# Fitting a minibinder to a YgiT-type zinc finger protein

This site mixes greasy side chains, which favor burial, with charged and polar groups, which need partners when they give up water. A binder has to accommodate both across helix, strand and loop. The target is a YgiT-type zinc finger domain-containing protein from Cyanophyceae, and the design is an 82-residue minibinder. All structures and effects on binding are computed estimates, untested by experiment.

Target sequence: MMSDTEETLVNGFVTYPLQVDGKFYLIENVPARIDEETGEHFFAAAVVKHLQQIVLNSKEPDRTIETAIYNYENHK

Starting binder: MTFEELYEYFKEEVSKRLKKARVEAFLREYKGYYEIDFYLFGPPNLYLSFLAPDPEDALELIEVTIDFLEKIIEKYLERLNR

The predicted pose of the binder on its target:
């Protein structure tokens, strides 16, 4: 029998964005429980611990992406 | 556990374990969830935010996140010693 909270949550995977001292990380395929009604994400502590170990220990990304940069002063 | 018990634990752990750095940390109960925020004012600059569905999950998230913050603060402090 599931708790009330667990009955409203569905398992899924999300991309977790993180910025540490100006460096951006995108961590893909992170297990999360998602509230179908609100869209809010819940991460288990073990998952968060793993995310944090990736940040502390990783040296080479699996891949990189390009992203647009907008200078506030150039756009009105 | 109660929100008050969780909040007192949170406040004590942040105060004693993260005192070497500028950390602003918040725990609140919101719409039946618990919101946990940490702002580390660097170097390194870092913002972490998590939602937990119950106080036991919140407690675990607080523990792993404070452990992480201690480690990253220590790592950056060693780099600034010159």
């Amino acid at each position: 029998m599931m708790s009330d909270t667990e009955e409203t949550l569905v398992n899924g995977f999300v991309t977790y964005p993180l910025q540490v001292d100006g460096k951006f990380y995108l961590i893909e395929n992170v297990p999360a429980r998602i509230d179908e009604e609100t869209g809010e994400h819940f991460f288990a502590a073990a998952v968060v611990k793993h995310l944090q170990q990736i940040v502390l220990n990783s040296k080479e990304p699996d891949r990189t992406i390009e992203t647009a940069i907008y200078n506030y002063e150039n756009h009105k | 556990m109660t929100f008050e018990e969780l909040y007192e634990y949170f406040k004590e752990e942040v105060s004693k374990r993260l005192k070497k750095a500028r950390v602003e940390a918040f725990l609140r109960e919101y719409k039946g969830y618990y919101e946990i925020d940490f702002y580390l004012f660097g170097p390194p600059n870092l913002y972490l935010s998590f939602l937990a569905p119950d106080p036991e999950d919140a407690l675990e998230l607080i523990e792993v996140t404070i452990d992480f913050l201690e480690k990253i603060i220590e790592k950056y402090l060693e780099r600034l010693n010159r």

The binder engages mainly through its third strand, the flanking loops and its second helix. Each variant is built from and compared with the incumbent, the best design so far. Residues belong to the binder unless labeled as the target's.

## 1. Positions 52, 68, 72 and 75

The variant changes alanine 52 to proline, phenylalanine 68 to arginine, isoleucine 72 to leucine and lysine 75 to arginine. Phe68 rests against target Gln52, Val55 and Leu56; the others only graze the target.

Predicted affinity decreases sharply, and no reliable complex emerges. Charge on a greasy patch or proline within a strand could be responsible.

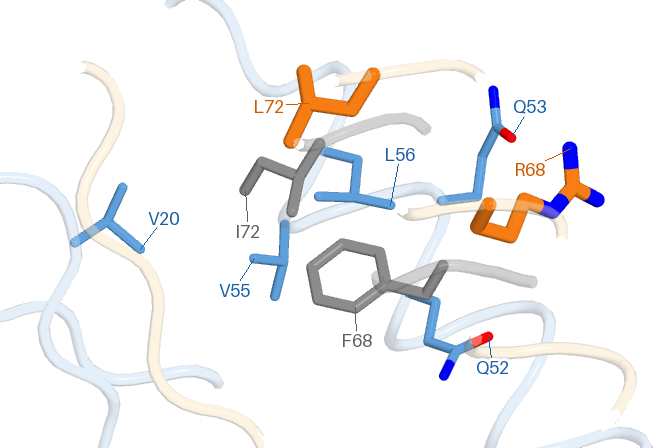
Phenylalanine 68 to arginine and isoleucine 72 to leucine (old gray, new orange), with target Val20, Gln52, Val55 and Leu56 in blue. Each close-up shows one of several predicted models, with close polar atoms joined by dashes; a bond that most other predictions lack is treated as absent in the text.

## 2. Position 57

Aspartate 57 to glutamate lengthens a second-helix residue that has no consistent target partner.

This is expected to enhance affinity and is carried forward. Glu57 forms a salt bridge with target Arg33, probably because the extra methylene brings its charge within reach.

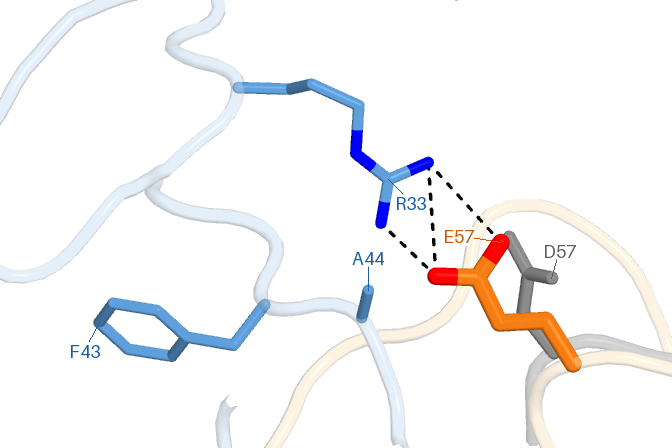
Aspartate 57 to glutamate, with target Arg33, Phe43 and Ala44.

## 3. Position 75

Lysine 75 to arginine now appears alone, where the helix brushes target Leu56.

Predicted affinity is essentially unchanged, so lysine stays. Arginine lies against target Leu56 and hydrogen-bonds to its backbone, but the cost of immobilizing a flexible side chain may cancel the benefit.

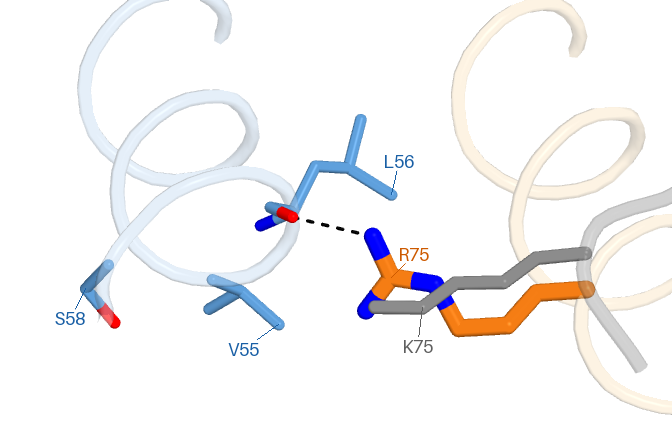
Lysine 75 to arginine, with target Val55, Leu56 and Ser58.

## 4. Positions 48, 52, 57 and 71

Leucine 48 to isoleucine and alanine 52 to proline alter light strand contacts. Glutamate 57 to arginine replaces the partner of target Arg33, and lysine 71 to isoleucine a neighbor of target Leu56.

Predicted affinity falls steeply, with no dependable pose. Repulsion from target Arg33 and distortion of the strand are both plausible.

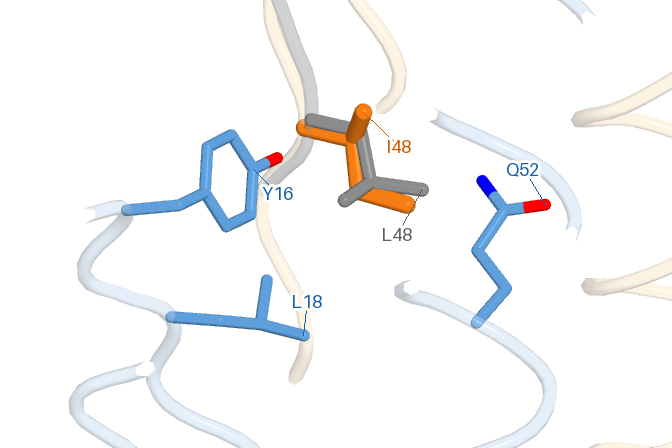
Leucine 48 to isoleucine, with target Tyr16, Leu18 and Gln52.

## 5. Position 68

Phenylalanine 68 to leucine replaces the ring covering target Gln52, Val55 and Leu56.

This alone is expected to reduce affinity greatly. Leucine reaches target Gln52 and Leu56 but misses Val55, while binder Pro44 and Lys71 lose their packing. Hydrophobicity seems insufficient here: the broad ring may help seat the surrounding interface.

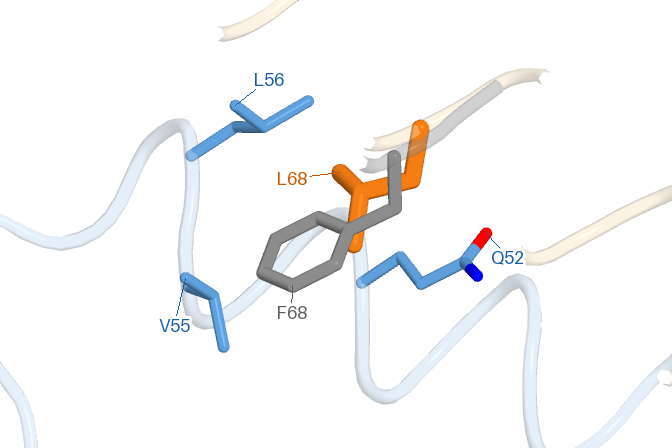
Phenylalanine 68 to leucine, with target Gln52, Val55 and Leu56.

## 6. Positions 52, 57, 64 and 72

The substitutions are alanine 52 to lysine, glutamate 57 to aspartate, valine 64 to alanine and isoleucine 72 to leucine. The old residues meet target Phe42, Arg33, the Val48–Lys49 pair and Leu56, respectively.

Predicted affinity decreases markedly. Lys52 hydrogen-bonds to the backbone of target Phe43 but approaches the like charge of target Arg33. The salt bridge disappears and Ala64 misses target Val48, so several penalties probably combine.

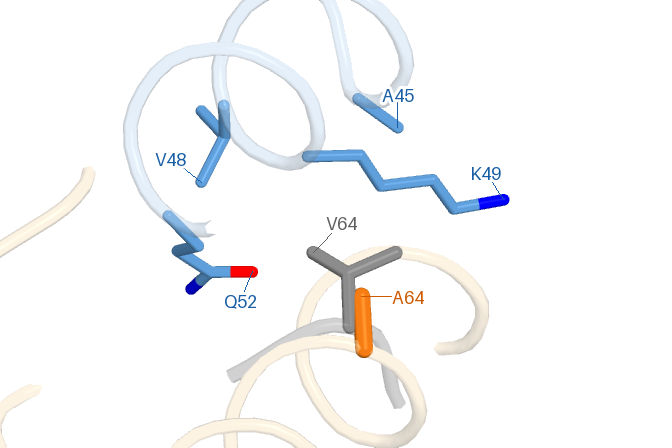
Valine 64 to alanine, with target Ala45, Val48 and Lys49.

## 7. Positions 30, 47, 52 and 53

This variant takes tyrosine 30 to phenylalanine, tyrosine 47 to arginine, alanine 52 to leucine and proline 53 to glycine. Tyr30 has no regular partner, Tyr47 skims target Leu18, and the other two skim target Phe42.

A large decrease in affinity is predicted. Leu51 and Gly53 make backbone hydrogen bonds with target Phe43, but Glu57 loses its salt bridge and Val64 leaves target Val48. The new arrangement apparently sacrifices more than it gains.

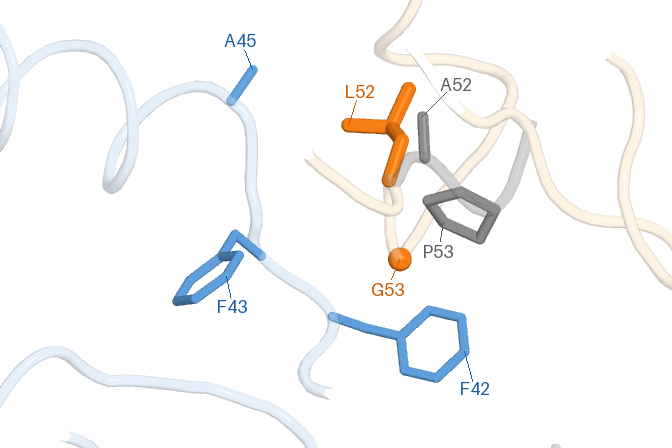
Proline 53 to glycine and alanine 52 to leucine near target Phe42 and Phe43, with the old binder overlaid on the new pose.

## 8. Positions 44, 46, 65 and 68

Proline 44 to tyrosine and leucine 46 to tryptophan alter contacts with target Asp21 and Leu18. Threonine 65 to glutamine and phenylalanine 68 to glycine alter neighbors of target Gln52.

Together they are expected to reduce affinity severely. Trp46 reaches target Val20 and Val55, and Gln65 hydrogen-bonds to target Gln52, but these gains probably cannot replace the missing Phe68 ring.

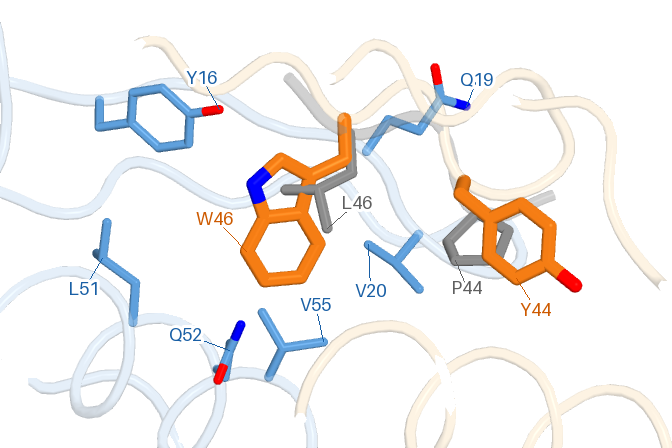
Leucine 46 to tryptophan and proline 44 to tyrosine near target Gln19, Val20 and Val55, with the old binder overlaid on the new pose.

## 9. Positions 48, 50, 64 and 68

Leucine 48 to phenylalanine accompanies phenylalanine 50 to tyrosine, valine 64 to leucine and phenylalanine 68 to arginine. Leu48 makes glancing contacts, while the others line the target's helix from Val48 to Leu56.

Predicted affinity drops heavily, and the binder cannot be placed with confidence. Crowding may compound the loss of Phe68.

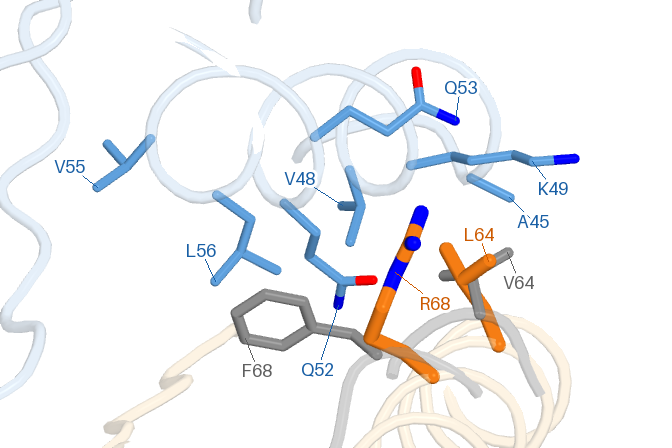
Valine 64 to leucine and phenylalanine 68 to arginine, with target Val48, Lys49, Gln52 and Leu56.

## 10. Positions 31, 45, 49 and 53

The variant changes lysine 31 to proline, asparagine 45 to proline, serine 49 to histidine and proline 53 to lysine. Asn45 makes backbone hydrogen bonds with target Asp21, Pro53 grazes target Thr5, Arg33 and Phe42, and the others lack steady contacts.

Predicted affinity increases, making this the incumbent. Lys53 lies against target Leu9 and Phe42, presumably using its hydrocarbon stem. Ile72 gains target Val20, and Arg79 forms a salt bridge with target Asp21. These contacts may outweigh the lost Asn45 bonds and Leu46 packing, though no single substitution can be credited.

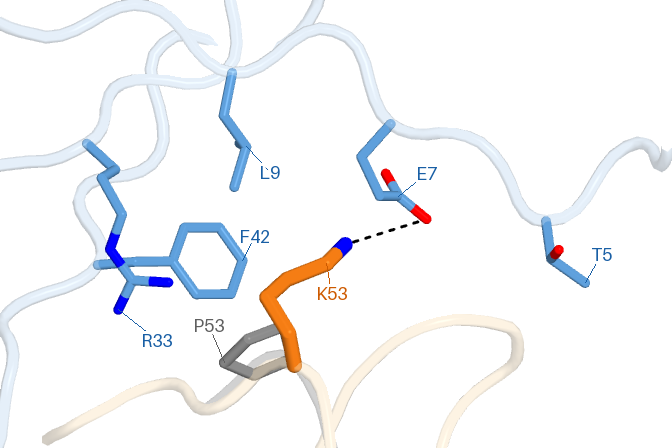
Proline 53 to lysine, with target Leu9, Arg33 and Phe42.

## 11. Positions 52, 64, 68 and 76

Alanine 52 to phenylalanine joins valine 64 to threonine, phenylalanine 68 to leucine and tyrosine 76 to glutamate. Ala52 brushes target Phe42, Val64 and Phe68 contact the target's helix, and Tyr76 meets target Asp21.

Predicted affinity decreases greatly, without a trustworthy pose. Leu68, already costly alone, is a likely contributor.

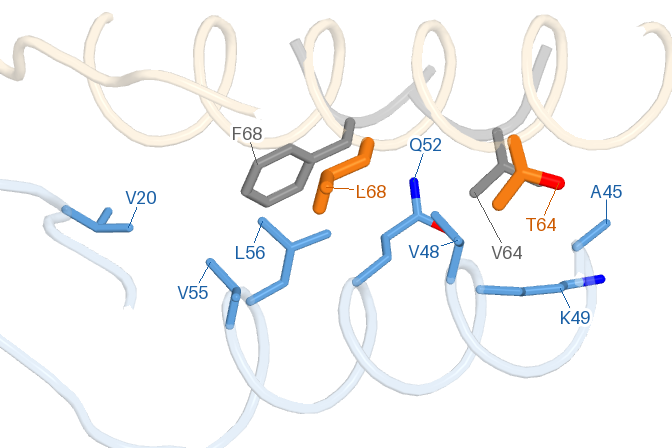
Valine 64 to threonine and phenylalanine 68 to leucine, with target Val48, Lys49, Gln52 and Leu56.

## 12. Position 10

Phenylalanine 10 to methionine alters a first-helix residue outside the interface.

Predicted affinity holds about level, and the incumbent stays. Met10 likewise finds no partner. Tyr76 loses its packing against target Asp21, suggesting that this contact matters little.

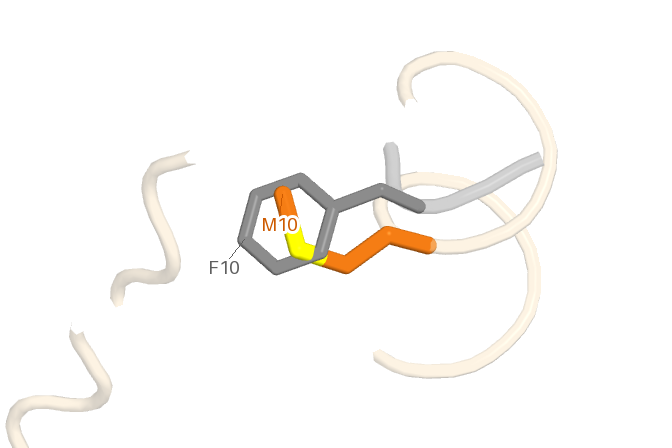
Phenylalanine 10 to methionine, with no target residue near enough to draw.

## 13. Positions 44, 50, 72 and 76

The substitutions are proline 44 to isoleucine, phenylalanine 50 to asparagine, isoleucine 72 to valine and tyrosine 76 to alanine. Pro44 and Tyr76 touch target Asp21, Phe50 covers target Val48, and Ile72 spans target Val20 and Leu56.

The set is expected to reduce affinity. Ile44 finds target Gln19 and Gly22, but Asn50 scarcely reaches target Val48, Val72 loses target Leu56, and Ala76 makes no lasting contact. Thinner hydrophobic packing is a likely cause.

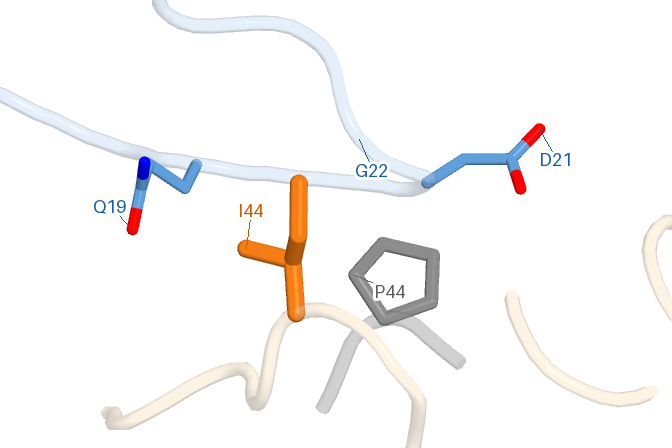
Proline 44 to isoleucine, with target Gln19, Asp21 and Gly22.

## 14. Positions 48, 50, 60 and 68

Leucine 48 to valine and glutamate 60 to glutamine affect marginal contacts. Phenylalanine 50 to valine and phenylalanine 68 to valine replace rings lying on the target's helix.

Predicted affinity plunges, and no convincing complex forms. Valine is probably too short to fill either ring's space.

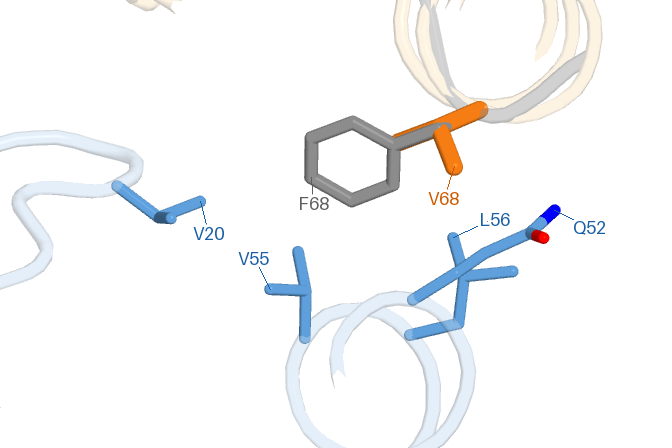
Phenylalanine 68 to valine, with target Val20, Gln52, Val55 and Leu56.

## 15. Positions 50, 52, 53 and 68

Phenylalanine 50 to leucine and phenylalanine 68 to tyrosine change the same rings. Alanine 52 to leucine and lysine 53 to arginine change neighbors of target Phe42.

The variant is expected to reduce affinity strongly. Its pose is too uncertain for contacts to explain why, although chemically similar residues can still differ too much in shape.

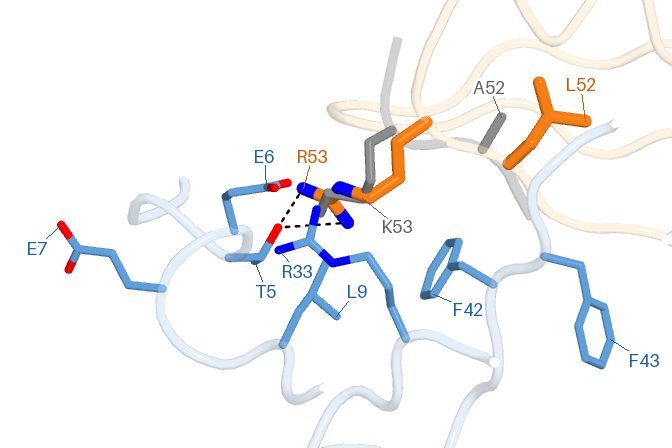
Lysine 53 to arginine and alanine 52 to leucine, with target Leu9, Arg33 and Phe42.

## 16. Positions 7, 50, 51 and 76

Tyrosine 7 to arginine, outside the interface, comes with phenylalanine 50 to methionine, leucine 51 to lysine and tyrosine 76 to alanine. Phe50 touches target Val48, Leu51 target Glu40 and Phe42, and Tyr76 target Asp21.

Predicted affinity decreases sharply. Lys51 gains a salt bridge with target Glu40, but Met50 only brushes target Val48. The ion pair may be poor compensation for lost aromatic packing.

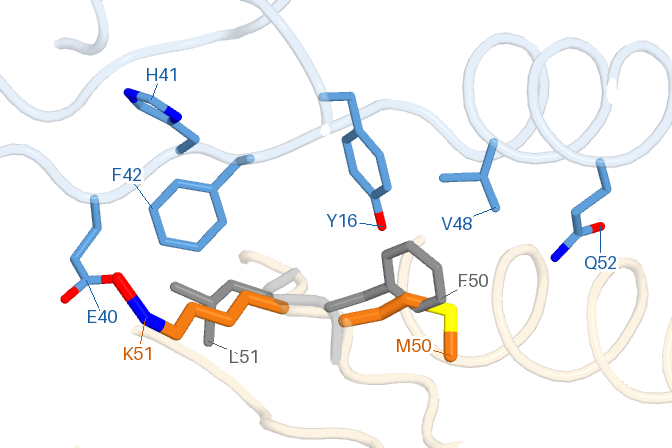
Leucine 51 to lysine and phenylalanine 50 to methionine, with target Glu40, Phe42 and Val48.

## 17. Positions 44, 54, 55 and 65

This variant takes proline 44 to alanine, aspartate 54 to threonine, proline 55 to glycine and threonine 65 to asparagine. Pro44 touches target Asp21, Thr65 grazes target Val48 and Gln52, and the others have no consistent partner.

The combination is expected to enhance affinity and becomes the incumbent. Asn65 hydrogen-bonds to target Gln52, Ala44 keeps target Asp21, and Phe50 gains target Phe43, although Phe68 leaves target Val55 and Tyr76 leaves target Asp21. The amide pairing plausibly helps, but its effect is not isolated.

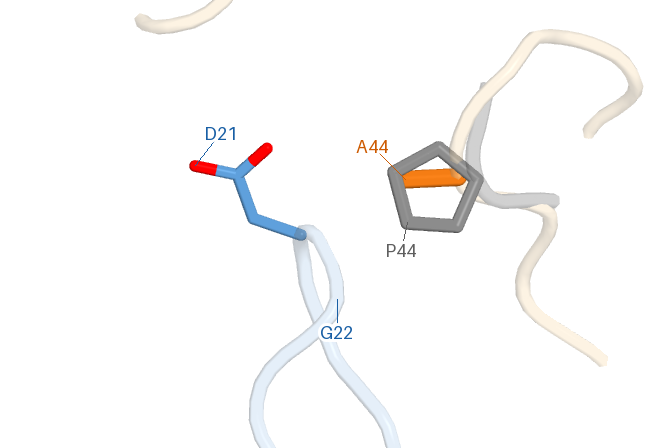
Proline 44 to alanine, with target Asp21 and Gly22.

## 18. Positions 44, 61, 65 and 71

The substitutions are alanine 44 to lysine, leucine 61 to methionine, asparagine 65 to tyrosine and lysine 71 to threonine. The old residues meet target Asp21, the Ala45–Val48 pair, Gln52 and Leu56, respectively.

Predicted affinity falls far below the incumbent's. Lys44 forms a salt bridge with target Asp21, while Tyr65 hydrogen-bonds to target Tyr16 and leans on target Val48. Phe50 loses target Tyr16, Phe43 and Val48, suggesting that the bulky tyrosine displaces it.

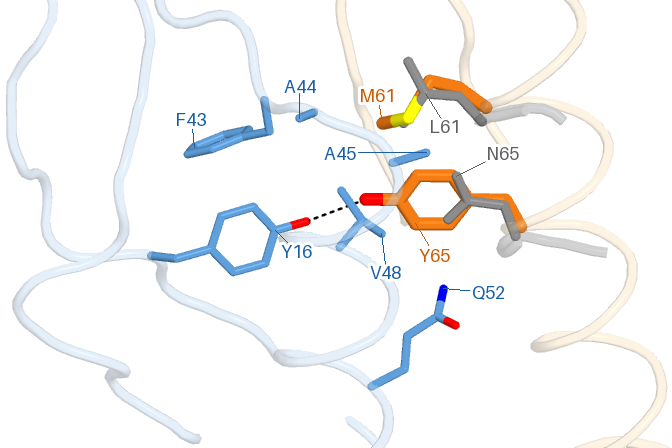
Leucine 61 to methionine and asparagine 65 to tyrosine, with target Tyr16, Phe43, Val48 and Gln52.

## The resulting design

Variant 17, which inherits the substitutions of variants 2 and 10, is the best overall. Its modeled interface is confident, and its predicted affinity is far above that of the start.

Final binder: MTFEELYEYFKEEVSKRLKKARVEAFLREYPGYYEIDFYLFGPAPLYLHFLAKTGEEALELIEVNIDFLEKIIEKYLERLNR

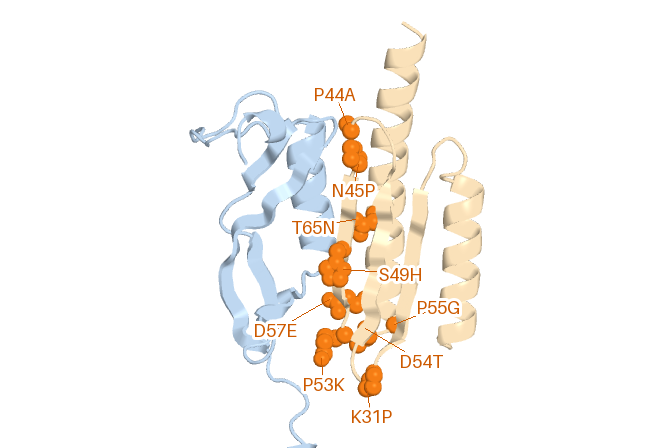
The final complex, with the target pale blue, the binder pale orange and side chains that differ from the start as orange spheres.

## What this target wants

The predictions favor a hydrophobic face of well-matched shape. Phenylalanine at 68, against target Gln52 and Leu56, has the clearest support. Phenylalanine at 50 covers target Tyr16, Phe43 and Val48, and every variant replacing it fares worse, though always alongside other substitutions. Aliphatic Leu61, Val64 and Ile72 extend this face, while Tyr33, Leu51 and the long Lys53 gather around target Phe42.

Polar groups are favored where their reach fits: glutamate at 57 for target Arg33 and, less directly supported, asparagine at 65 for target Gln52 and arginine at 79 for target Asp21.

The predictions argue against replacing either phenylalanine. With evidence only from combined substitutions, they also disfavor proline or large residues at 52, positive charge at 52 or 57, and an aromatic ring at 65. A new hydrogen bond or salt bridge is not expected to repay the loss of central packing.